User: The target is ribosomal RNA small subunit methyltransferase D, from Gammaproteobacteria: MRQKRQTSASGDYRIIGGQWRGRRLPVADSPGLRPTTDRVRETLFNWLQWDITDARVLDLFAGSGSLGFEAASRGAAQVTLIEAVKSVSKQLQNNVTLLSSENIDVITHNALDWLQTQSAEAYDIVFIDPPFREGLADKTLKLLDEGKWLAADNQVYLETEKEWPLKLPANWRVTKEKTHGQVCFRLLTKDIA

The starting design is this minibinder: MTRKEIILRRAQEDFLKFIAQVENLEELEDAYDKMSRKAKRKGNEKLLKFVEEEYEKAKKKYQ

How does it sit?

Expert: All structures and binding effects here are computed, with no measurement behind them. On binder helix 1, D14, K17, F18 and Q21 gather around target W50, and D14 hydrogen-bonds to target T53. I7 rests against target D54, while R3 reaches the backbone of target A77.

Helix 2 presents positive charges. K34 forms a salt bridge with target D51, R37 with D153, R41 with D124 and D153, and K42 with D124. K38 and K42 hydrogen-bond to the backbone of target T53 and D54, respectively. This design is the first reference, the best so far, on which each mutant is built and against which it is judged.

User: What do Q21K and K38Q do?

Expert: The modelled interaction gets much weaker. Q21 lies against target W50 and K38 bonds to the T53 backbone in the reference, but the mutant has no reliable placement. Losing a positive charge near target aspartates may hurt, though the mutations cannot be separated.

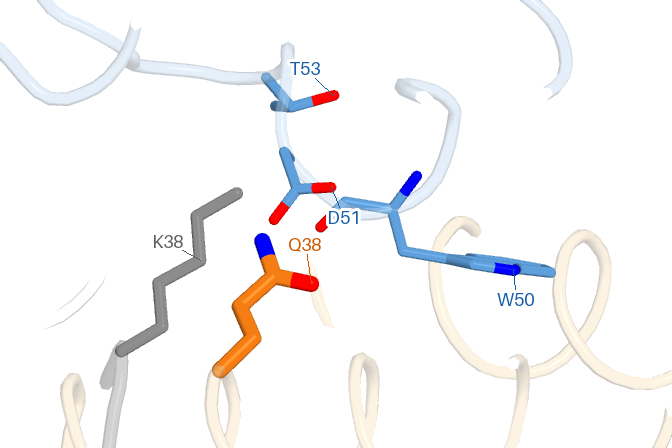
K38Q near target W50, D51 and T53, with the old side chain gray, the new one orange and target residues blue. Dashes in these pictures mark polar contacts in a single prediction; the text goes by what most predictions agree on, which may be fewer bonds.

User: And F18W with V22T?

Expert: The modelled interaction gets stronger, making this the reference. Like F18, W18 sits against target W50, and its larger ring may cover it better, though the pair is tested together. Loop position 22 stays off the target, and K34's salt bridge to target D51 disappears.

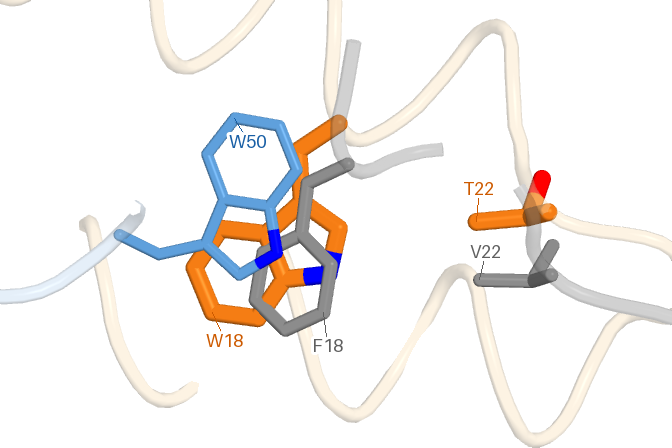
F18W and V22T, with target W50.

User: What about I6Y?

Expert: It weakens the modelled interaction and is set aside. Neither side chain keeps a steady hold on the target, and R10 gains a hydrogen bond to the backbone of target R74, so the contacts leave the loss unexplained.

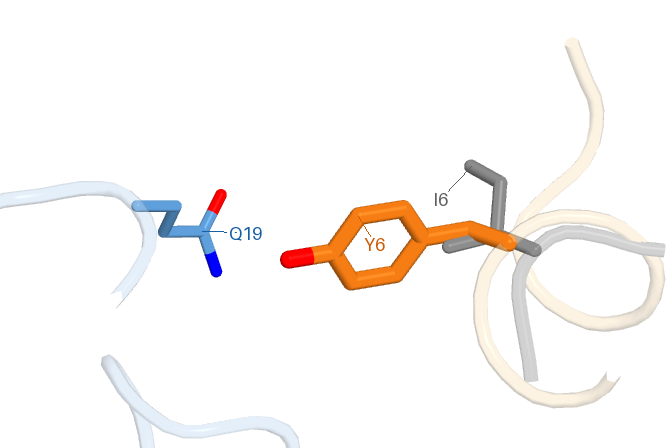
I6Y, with target Q19.

User: Suppose D14L, R37K and K38T come together?

Expert: The modelled interaction becomes far weaker. No dependable pose emerges. In the reference, D14 and K38 hydrogen-bond to target T53, and R37 pairs with D153. Leucine's side chain cannot hydrogen-bond, and threonine is short and uncharged, but no single mutation can be blamed.

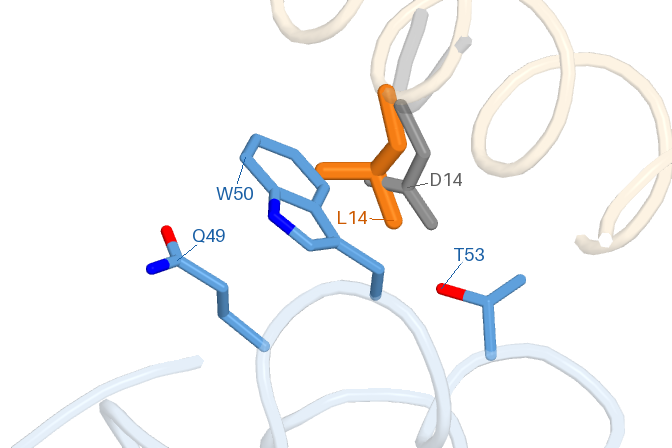
D14L near target Q49, W50 and T53, with the mutant laid onto the reference pose.

User: How about I6Y with A11S and D30A?

Expert: Together they strengthen the modelled interaction, and all three enter the reference. Positions 6 and 30 make no lasting target contact, and S11 only grazes target T53, as A11 does. K34 regains its bridge to target D51, perhaps because removing nearby binder D30 frees it. Since I6Y alone is unfavorable, the gain probably depends on its companions.

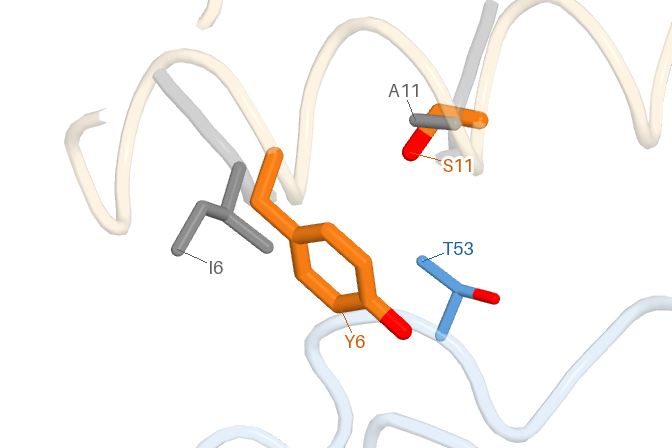
A11S and I6Y, with target T53.

User: What happens with K34E?

Expert: The modelled interaction weakens sharply. The salt bridge with target D51 gives way to two negative charges side by side, so repulsion probably replaces attraction. K34 stays.

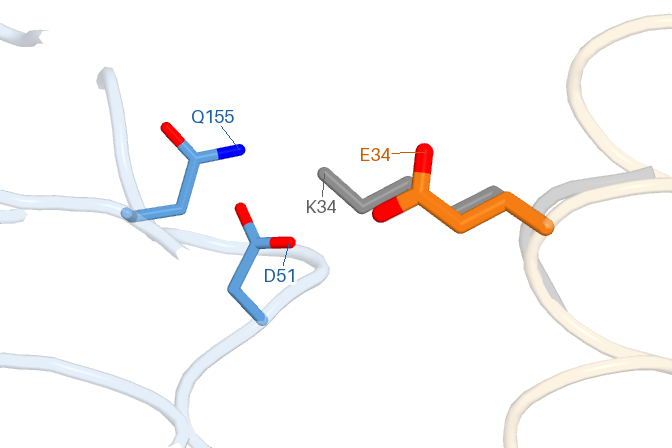
K34E, with target D51 and Q155.

User: And R10L?

Expert: This gives a stronger modelled interaction and a new reference. R10's hydrogen bond to the backbone of target R74 goes, and L10 settles against target T53. Covering threonine's methyl group with a hydrophobic side chain may be worth more than a polar bond that competes with water.

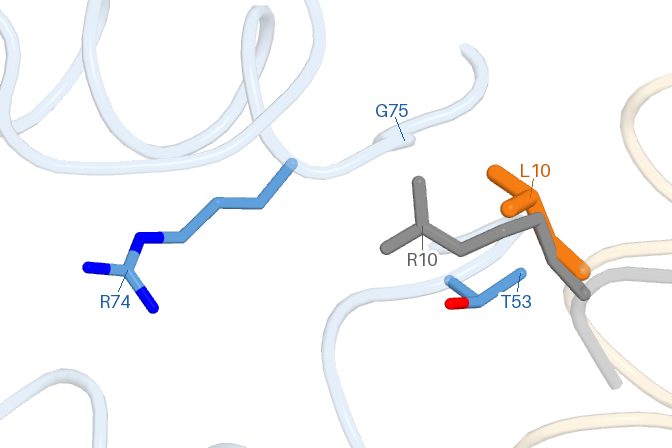
R10L, with target T53, R74 and G75.

User: What does K38E do?

Expert: It leaves the modelled interaction much weaker. Lysine's bond to the backbone of target T53 is lost, and glutamate lands near target D124 and D153, which probably repel it. The disturbance spreads: L10 leaves target T53, R41 loses D153, and K42 swaps its salt bridge from D124 to D54.

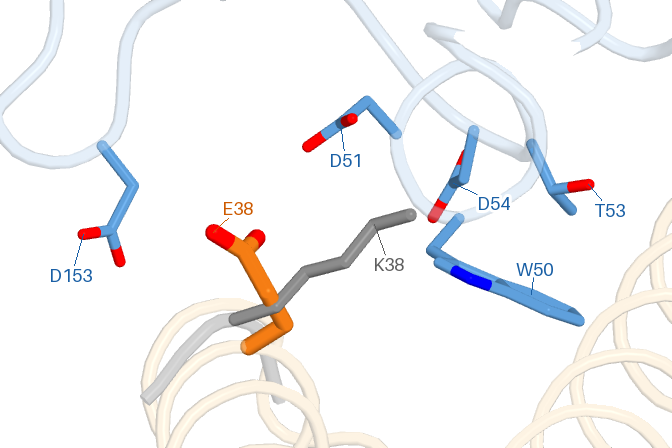
K38E, with target W50, D51, T53, D54 and D153.

User: What about L10Y, D14N and E54Q?

Expert: The modelled interaction gets far weaker. Y10 still meets target T53 and adds R74. N14 stays against target W50 but trades the T53 hydrogen bond for one to the Q49 backbone. Binder position 54 remains out of contact, while Y6 gains contacts with target Q19 and S73. These additions may reflect a shifted, poorer fit, though the cause is not isolated.

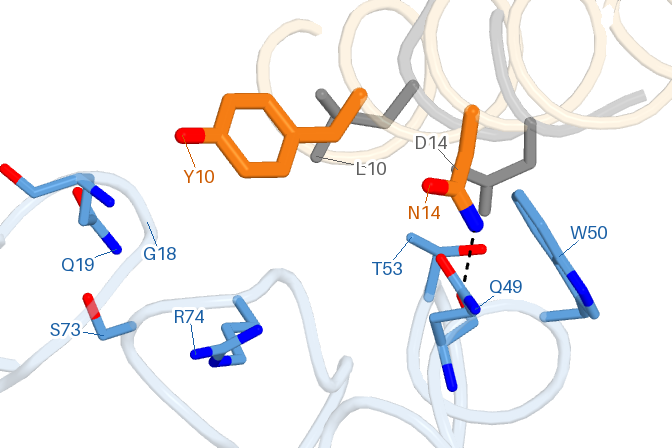
D14N and L10Y, with target residues including Q49, W50, T53 and R74.

User: And D14S with R41D?

Expert: The result is a weaker modelled interaction. S14 loses the hydrogen bond to target T53 and merely brushes Q49 and W50. D41 gives up arginine's bridges to target D124 and D153 and puts a like charge beside D153. Either could hurt. L10 also slips off target T53, although I7 and K38 pick up contacts.

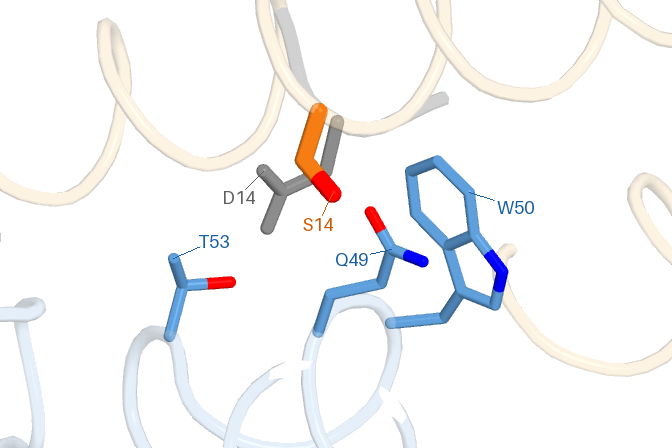
D14S, with target Q49, W50 and T53.

User: How do Q21I and R41S fare?

Expert: The modelled interaction is essentially unchanged, so the reference stands. I21 retains little of glutamine's contact with target W50, and S41 loses the bridges to target D124 and D153, while K38 gains a bond to the W50 backbone. R41's bridges thus seem dispensable, unless other changes compensate.

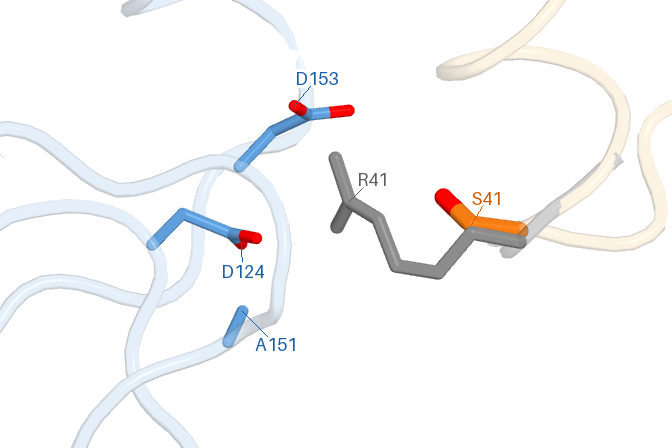
R41S, with target D124, A151 and D153.

User: What about I7Q, W18V and K38Y?

Expert: They make the modelled interaction much weaker. The mutant's position is too uncertain to assign contacts. The mutations alter I7's packing surface against target D54, shrink the side chain facing W50, and remove the lysine bonded to T53's backbone. Any of these could contribute.

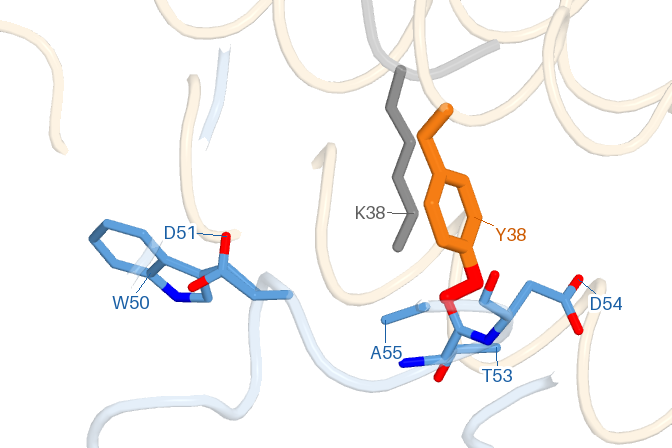
K38Y, with target W50, D51, T53, D54 and A55.

User: And D14E alone?

Expert: The modelled interaction gets weaker. E14 keeps both the packing against target W50 and the hydrogen bond to T53, so the contacts offer no explanation. With the charge unchanged, the extra methylene may simply fit less comfortably.

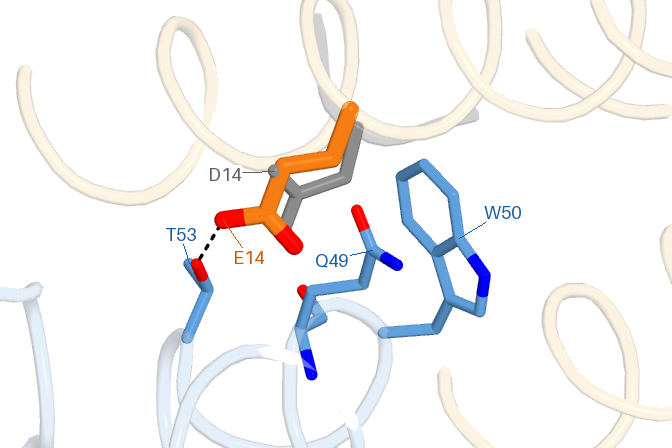
D14E, with target Q49, W50 and T53.

User: What does R3Q do?

Expert: The modelled interaction holds about level, and R3 stays. In the reference, arginine bonds to the backbone of target A76 and lies against N103. Glutamine bonds to the A77 backbone instead, and I7 gains contact with A77. Either hydrogen-bond donor appears to suit this loop.

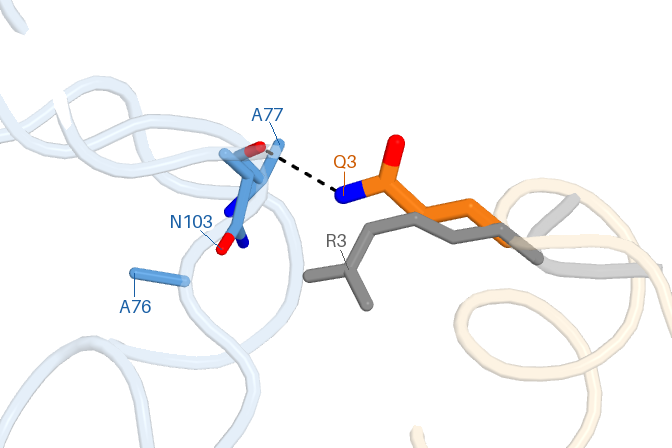
R3Q, with target A76, A77 and N103.

User: And R3Q with L10V and R37K?

Expert: This combination weakens the modelled interaction. Q3 keeps the bond to target A76 but loses N103, the smaller V10 still touches target T53, and K37 loses the bridge to D153. Y6 gains contacts with target Q19 and S73. As R3Q alone is neutral, L10V, R37K or both are the likelier cause.

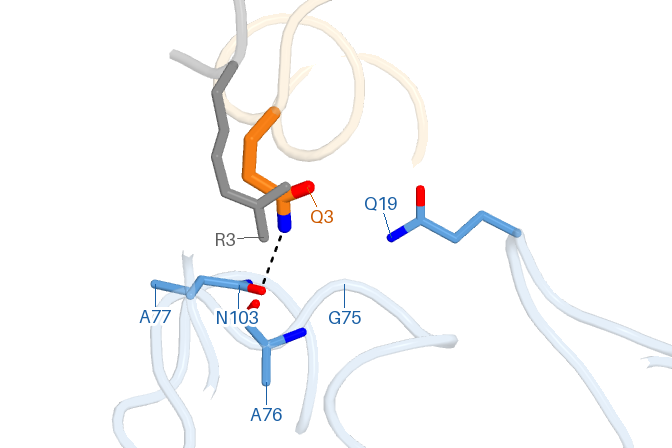
R3Q in the combined mutant, with target Q19, G75, A76, A77 and N103.

User: Which design comes out best, and what does this target want?

Expert: The best carries I6Y, R10L, A11S, F18W, V22T and D30A: MTRKEYILRLSQEDFLKWIAQTENLEELEAAYDKMSRKAKRKGNEKLLKFVEEEYEKAKKKYQ

Its modelled interaction is much stronger than the starting design's, and its interface is confidently predicted.

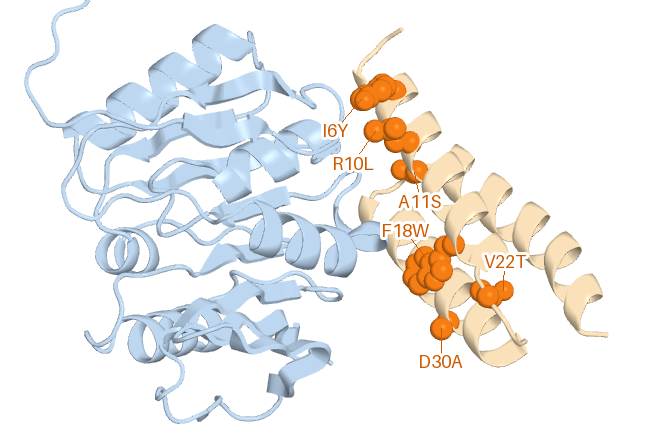
The final complex, with the target pale blue, the binder pale orange and side chains that differ from the start as orange spheres.

The predictions favor a helix that covers target W50 and T53. Leucine beats arginine at binder position 10, and aspartate beats glutamate at 14, where it hydrogen-bonds to T53. A large aromatic at 18 appears to suit W50, though W18 arrives with another mutation. I7, K17 and Q21 complete that face.

On helix 2, they favor positive side chains facing the target's aspartates. K34 and K38 have the clearest support, with R37 and K42 adding salt bridges. Position 3 accepts glutamine, and 41 tolerates serine alongside Q21I.

Avoid negative charges at 34 and 38, and probably 41. Be wary of replacing D14 or K38, since every mutant that does so has a weaker modelled interaction, and of assuming that extra contacts improve the fit.